# Refining a minibinder against RNA polymerase subunit sigma-24

Target, sigma-24 from the Parcubacteria group (possibly a single domain): MNDQVLPILIKRSREGDTDAFRCIFERLNDRLFQYARAHTVARDDALDIVQDTFIDIWKSLNGFAYRSDEAFYGFVFVILKRKIARYRRINAIRASLPFNEKIANEASYEIEREDYRFVMKALERLATDYQELLKLRYWSDMSFAEIALVMNITEGTAKVRHHRALQKLKDYTANVYEQ

Starting binder: SSSDELDAILRIIARLFRRLMRAKRRGGSDEEIDALMKKILKAMLLFVYISENGATDAQREKINEYFDQFMAL

Structure prediction before any mutation:
């Protein structure tokens, strides 16, 4: 089932074949979830964002002209990033409310999430473009060709940015001043 | 102590690199290799976070060697 060529699955999905679309979902789900998870506080929010993304992919397939797998992943991630941007705007608005929702959410968080939060805090040492590249590469398992399409840069620029992101993390650890 | 935690993380990174090299030598799947690379990156990021409380010169030198190894992959 998962061995079918992506353009065939897209064509069949446009024709209303929900089994073909399920195959697309199975290929993409982990990549999308790992990316959304890196941009959300609660796991359930990441699951909701991914679900909403697949609904929009389904609705948008008629307008997508297949040129390559990389172009399809770019199309998919544009939709995902728009949903994440909406999520972040809504959470910024709710964060301004006076009730203690923030404290209640932190109190309900599982302790076994500590390593995840620490890893995300380490990424915050990098400029946004470097963070984005590492998330696409290591949480979404994208190739540099796919990253190039998603970020609207050349593949060569994606490779250089990847190397620089790692170098900046290395330099950060080497240059942390002893107190 | 955070110094003991950093040493433990460095030992984990070393073990993961050995597993990665062994998997590459025996022709392991792309999925297995990618999973190990993700674990190594995440462990290095955990080191970066915890080392903000201080790291010895030896610990900093070792993590820099691991970053060099990772960038060479």
């Amino acid at each position: 089932m998962n061995d079918q060529v992506l353009p065939i699955l897209i064509k069949r999905s446009r024709e209303g074949d929900t089994d073909a679309f399920r195959c697309i979902f199975e290929r993409l789900n982990d990549r999308l979830f790992q990316y959304a998870r890196a941009h959300t506080v609660a796991r359930d929010d990441a699951l909701d964002i991914v679900q909403d993304t697949f609904i929009d992919i389904w609705k948008s397939l008629n307008g997508f002209a297949y040129r390559s797998d990389e172009a399809f992943y770019g199309f998919v991630f544009v939709i995902l990033k728009r949903k994440i941007a909406r999520y972040r705007r809504i959470n910024a608005i709710r964060a301004s409310l006076p009730f203690n929702e923030k404290i209640a959410n932190e109190a309900s968080y599982e302790i076994e999430r500590e390593d995840y939060r620490f890893v995300m805090k380490a990424l915050e040492r990098l400029a946004t473009d470097y963070q984005e590249l590492l998330k696409l590469r290591y949480w979404s398992d994208m190739s540099f060709a796919e990253i190039a399409l998603v970020m609207n840069i050349t593949e060569g620029t994606a490779k250089v940015r990847h190397h620089r992101a790692l170098q900046k993390l290395k330099d950060y650890t080497a240059n942390v001043y002893e107190q | 102590s955070s110094s003991d935690e950093l040493d433990a993380i460095l030992r984990i990174i070393a073990r993961l690199f050995r597993r990665l090299m062994r998997a590459k030598r025996r022709g392991g799947s792309d999925e297995e290799i990618d999973a190990l690379m993700k674990k190594i990156l995440k462990a290095m990021l955990l080191f970066v976070y915890i080392s903000e409380n201080g790291a010895t010169d030896a610990q900093r030198e070792k993590i820099n060697e691991y970053f060099d190894q990772f960038m060479a992959l």

Residues numbered above 100 are the target's; the rest belong to the 73-residue binder. The binder's second and third helices cover a largely helical site, where hydrophobic residues such as F118, V119, Y138, L166 and L169 lie among the charged R125, D141 and K170.

All structures and outcomes here are computed, and none has been tested experimentally. Each step modifies the parent sequence, meaning the best design so far.

## Step 1: E5R + A8S + M37R

E5 and A8, in helix 1, have no steady target contact, while M37 in helix 2 grazes R137 and Y138. For this trio, predicted binding is higher, and it becomes the parent sequence.

R5 forms a salt bridge with D115, S8 stays clear, and R37 sits near the like-charged R137. The new charge pair is the likeliest benefit, though it is not tested alone.

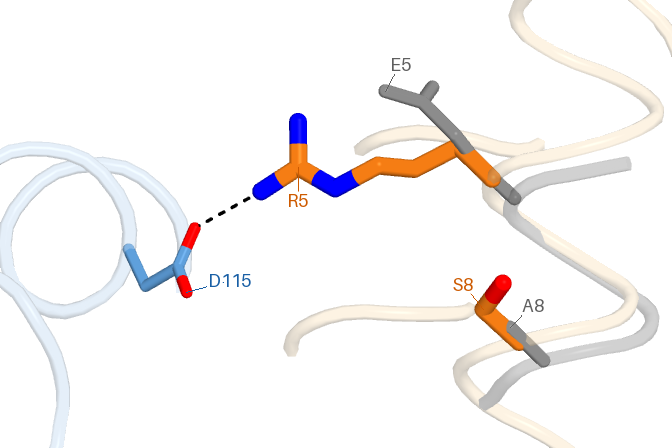
E5R and A8S with target D115, showing old side chains in gray, new ones in orange and target residues in blue. The close-ups each come from a single predicted structure, whose polar contacts are dashed; the discussion ignores those that don't recur across predictions.

## Step 2: K38L + K39S + L46K

In helix 2, K38 rests on Y138 and pairs with D141, K39 is free, and L46 lies against D115 and F118. The binder bearing these substitutions is predicted to perform like the parent sequence, which is kept.

L38 exchanges the salt bridge for contact with W139. K46 keeps F118 and pairs with D115, but R5 loses that partner, so gains and losses may cancel.

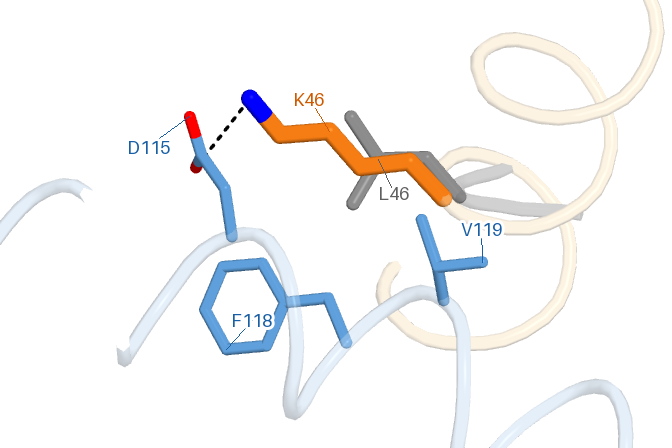
L46K with target D115, F118 and V119.

## Step 3: K39L + E52Y + I63V

K39 has no partner, E52 pairs with R125 and hydrogen-bonds to Y172, and I63 in helix 3 brushes T173. In silico, this looks like a downgrade.

L39 reaches S108 and V63 meets T173. Y52 leans on R125 but cannot complement its charge, a plausible cost.

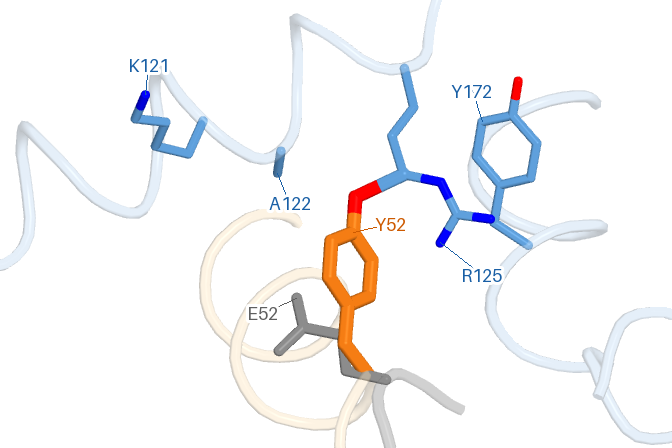
E52Y with target K121, A122, R125 and Y172.

## Step 4: Y49E + S51E + E52P

Y49 covers F118 and K121, S51 skims T173 and Y177, and E52 pairs with R125. Here, predicted binding is far lower.

No reliable binding arrangement emerges. Losing an aromatic contact could contribute, as could proline, which lacks the backbone NH a helix needs.

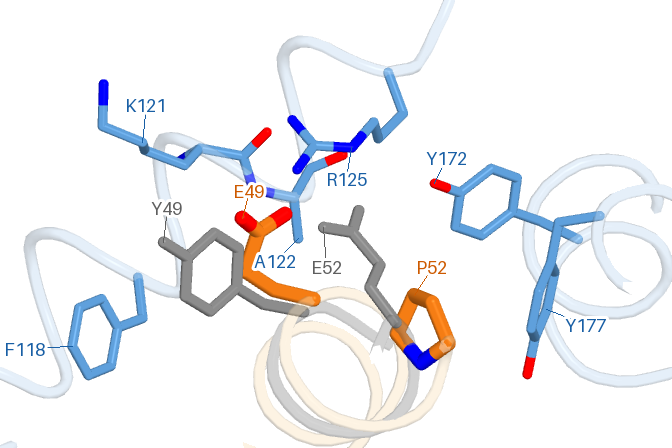
Y49E and E52P laid onto the parent's pose, with target F118, K121, R125 and Y172.

## Step 5: L41Q + R60M + F67H

L41 contacts Y138, R60 hydrogen-bonds to the T173 backbone, and F67 sits on L169 and K170. This binder is predicted to underperform the parent sequence badly.

Its placement is uncertain. Glutamine and histidine bring polar groups to hydrophobic contacts, probably making them costlier to bury.

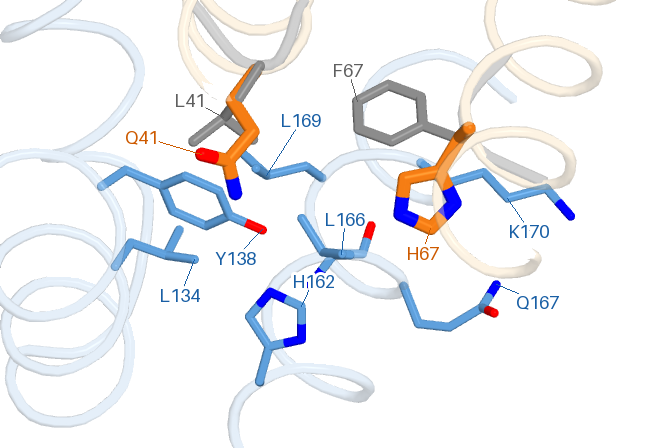
L41Q and F67H laid onto the parent's pose, with target Y138, L166, L169 and K170.

## Step 6: K42F + F47Q + F70V

K42 lies along V119 and W139, F47 grazes T173, and F70 contacts Y138 and L166. Computationally, this is a large downgrade.

The complex cannot be modelled with confidence. A rigid ring may fit poorly where lysine's flexible chain lay, and valine may leave a gap at 70.

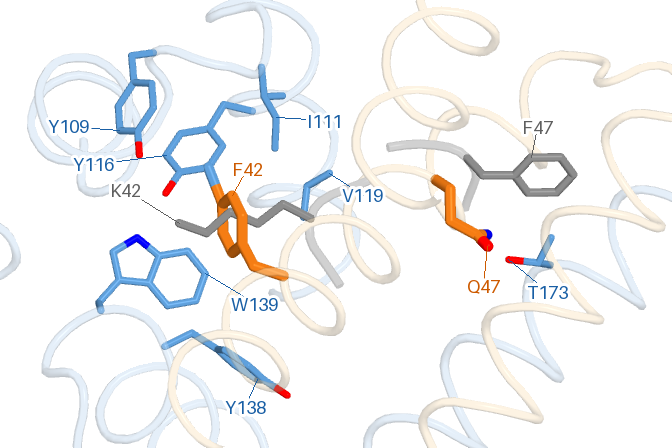
K42F and F47Q with target V119, W139 and T173.

## Step 7: F47H + V48L + R60L

F47 is marginal, V48 touches A122, Y172 and T173, and R60 bonds to the T173 backbone. Predicted binding holds steady, and the parent sequence stays.

H47 has no lasting contact, L48 trades A122 for L169, and L60 settles on V176 and Y177. Nonpolar packing may compensate for the lost hydrogen bond.

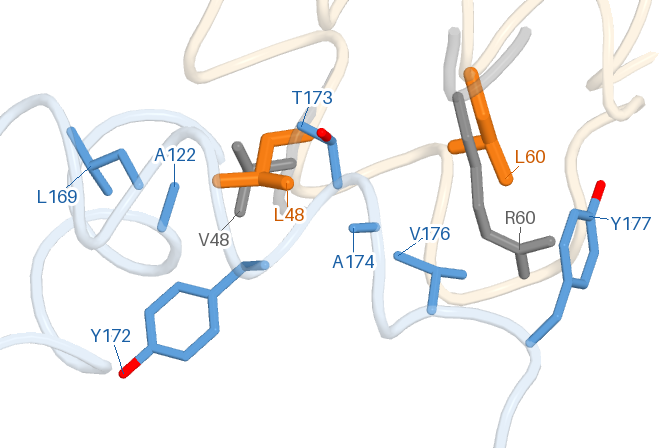
V48L and R60L with target L169, Y172, T173, V176 and Y177.

## Step 8: L41Y + L46H + N64Y

L41 meets Y138, L46 meets D115 and F118, and N64 rests on K170 while hydrogen-bonding to T173. The variant is predicted to fall far short of the parent sequence.

With no dependable pose, the cause is unclear, but the added rings may crowd the interface.

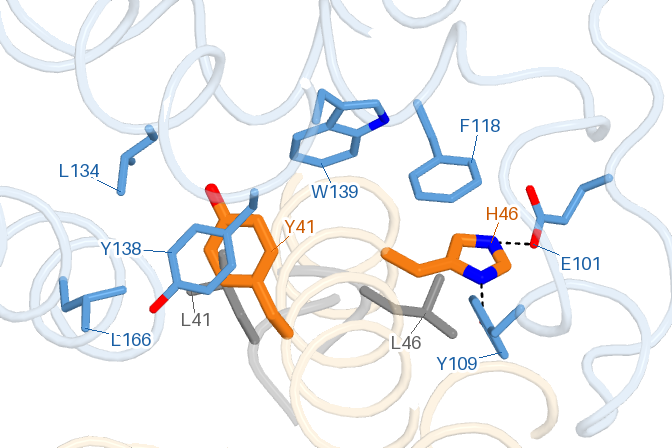
L46H and L41Y with target F118, Y138, W139 and L166.

## Step 9: E52D + F70L + M71Y

E52 engages R125 and Y172, F70 touches Y138 and L166, and M71 touches H163 and L166. The calculation shows a large downgrade.

D52 keeps only R125, L70 retains its partners with a smaller side chain, and Y71 loses L166. The bridge from K38 to D141 also opens. Poorer coverage of L166 may contribute.

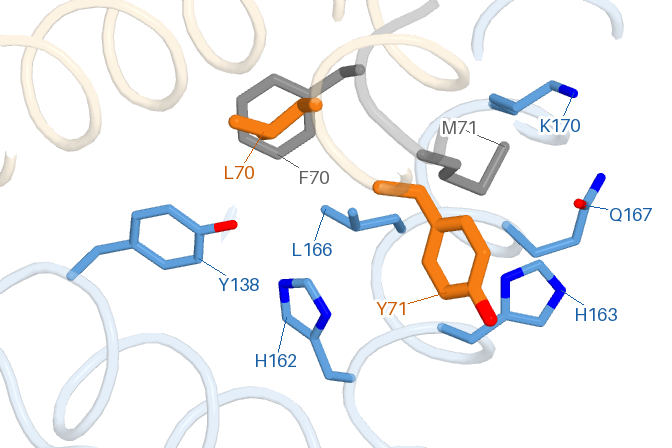
M71Y and F70L with target Y138, H163 and L166.

## Step 10: L46R + N64D + M71N

L46 contacts D115 and F118, N64 bonds to T173, and M71 lies against H163 and L166. For this set, predicted binding is lower.

R46 takes D115 from R5 and leaves F118. N71 adds a hydrogen bond to H163, but D64 loses the one to T173. The new polar contacts apparently do not repay the losses.

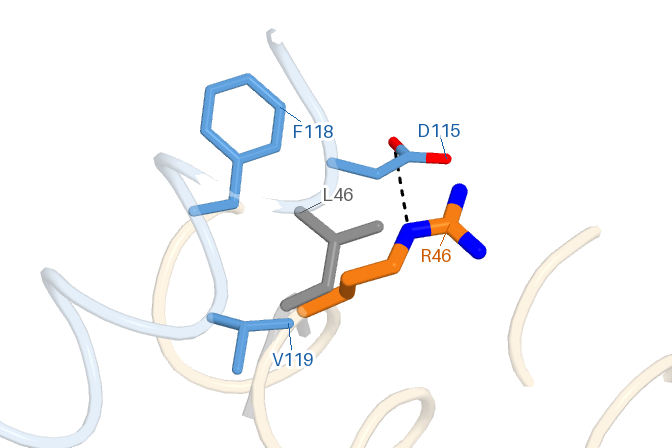
L46R with target D115, F118 and V119.

## Step 11: R60N + N64S + F67Y

R60 and N64 both hydrogen-bond to T173, and F67 covers L169 and K170. This binder is expected to perform far below the parent sequence.

Y67 keeps the same neighbors, but the shorter N60 and S64 hardly reach the target. Releasing T173 may be costly, as may burying tyrosine's hydroxyl.

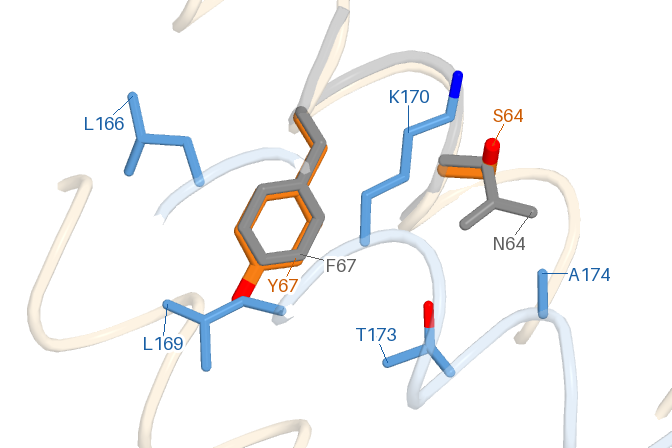
F67Y and N64S with target L169, K170 and T173.

## Step 12: K38A + N64V + F67S

K38 engages Y138 and D141, N64 engages K170 and T173, and F67 sits on L169 and K170. In silico, this is a steep downgrade.

No convincing pose is found. Alanine and serine remove much packing surface, and valine's side chain cannot hydrogen-bond, so several supports probably go together.

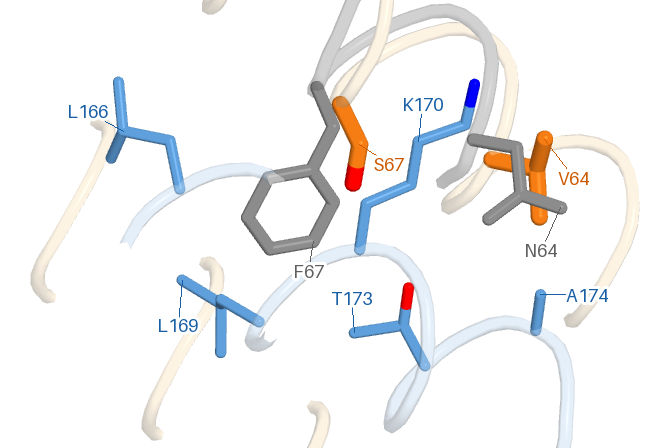
F67S and N64V with target L169, K170 and T173.

## Step 13: D34E + R37E + E52D

In helix 2, D34 pairs with R137, R37 sits near that same arginine, and E52 engages R125 and Y172. Predicted binding drops.

Neither E34 nor E37 finds a steady partner, so a salt bridge disappears along with the repulsion. D52 again keeps R125 but misses Y172, and its shorter reach may fit less well.

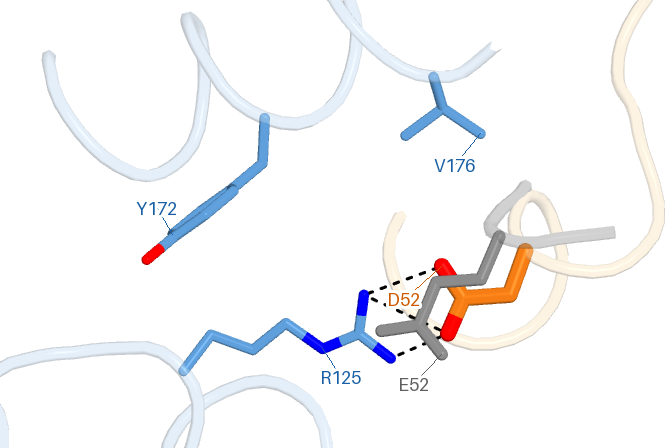
E52D with target R125, Y172 and V176.

## Step 14: L46R + E52W + I63Y

L46 lies on D115 and F118, E52 pairs with R125, and I63 brushes T173. The variant is predicted to trail the parent sequence by a wide margin.

R46 again displaces R5 at D115, W52 abandons R125 for V176, and Y63 bonds to T173. The binder shifts, pulling K42 and L45 off V119, perhaps to accommodate the larger rings.

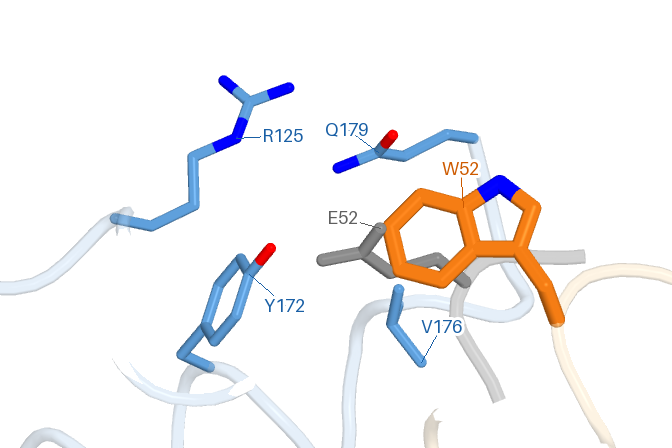
E52W with target R125, Y172, V176 and Q179.

## Step 15: K38R + L41I + N64Q

K38 engages Y138 and D141, L41 touches Y138, and N64 contacts K170 and T173. Computationally, this is an upgrade, and it becomes the parent sequence.

R38 and I41 preserve their partners, while the longer Q64 keeps the T173 hydrogen bond and also reaches A174. I63 closes onto T173, and E52 packs against R125, although E52 and V48 lose Y172. Retaining the chemistry while adjusting shape probably helps, but no single substitution can be credited.

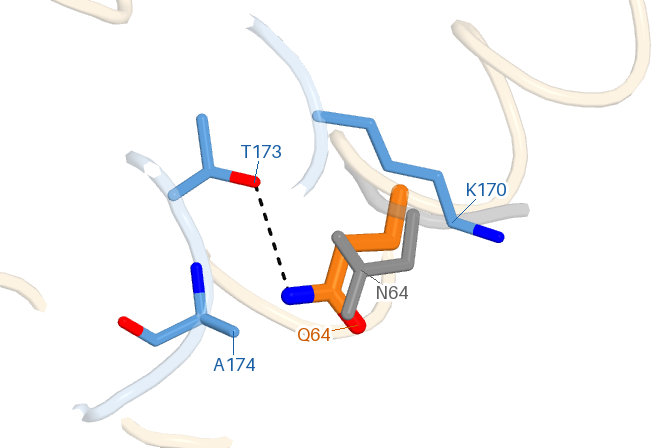
N64Q with target K170, T173 and A174.

## Step 16: I12V + R15F + D68E

In helix 1, I12 grazes E110 and I111, and R15 is free. In helix 3, D68 pairs with K170. For these substitutions, predicted binding is lower.

V12 and F15 make no steady contact, while E68 keeps the salt bridge and adds packing on K170. The contacts do not explain the decline.

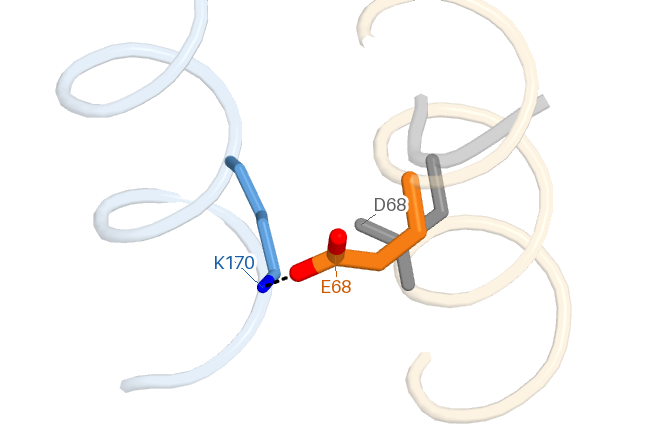
D68E with target K170.

## The resulting design

The best design comes from step 15 and carries E5R + A8S + M37R + K38R + L41I + N64Q. Its interface is modelled confidently, and it is predicted to bind far better than the starting binder.

Final sequence: SSSDRLDSILRIIARLFRRLMRAKRRGGSDEEIDALRRKIIKAMLLFVYISENGATDAQREKIQEYFDQFMAL

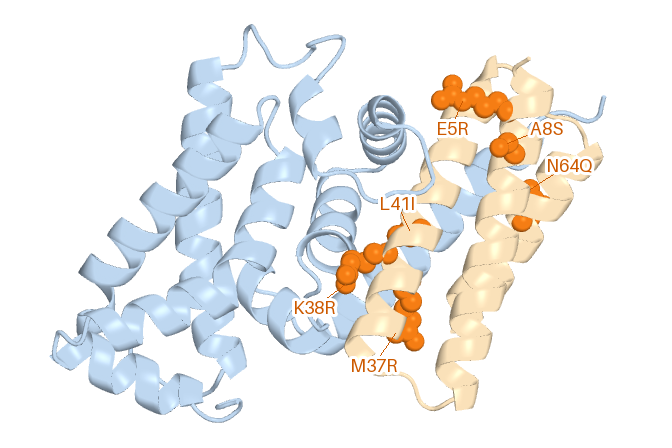
The final complex, with the target pale blue, the binder pale orange and side chains that differ from the start as orange spheres.

## What this target wants

The predictions favor a hydrophobic center: leucine or isoleucine at binder position 41 against Y138, Y49 on F118, and F67, F70 and M71 over L166 and L169. L45, never varied, contacts V119, A122, L123 and L169, while K42 lies along V119 and W139.

Around this center, they favor R5 opposite D115, R38 opposite D141, E52 opposite R125, D68 opposite K170, and an amide at 64, glutamine in the best design, bonding to T173. Leucine appears tolerated at 48 and 60.

They disfavor shrinking the central side chains or making them polar, adding rings at 41, 52 or 64, and replacing E52, even with aspartate. A positive charge at 46 brings no predicted gain, apparently because it competes with R5 for D115. Since substitutions were always tested in groups, these position-by-position preferences remain inferences.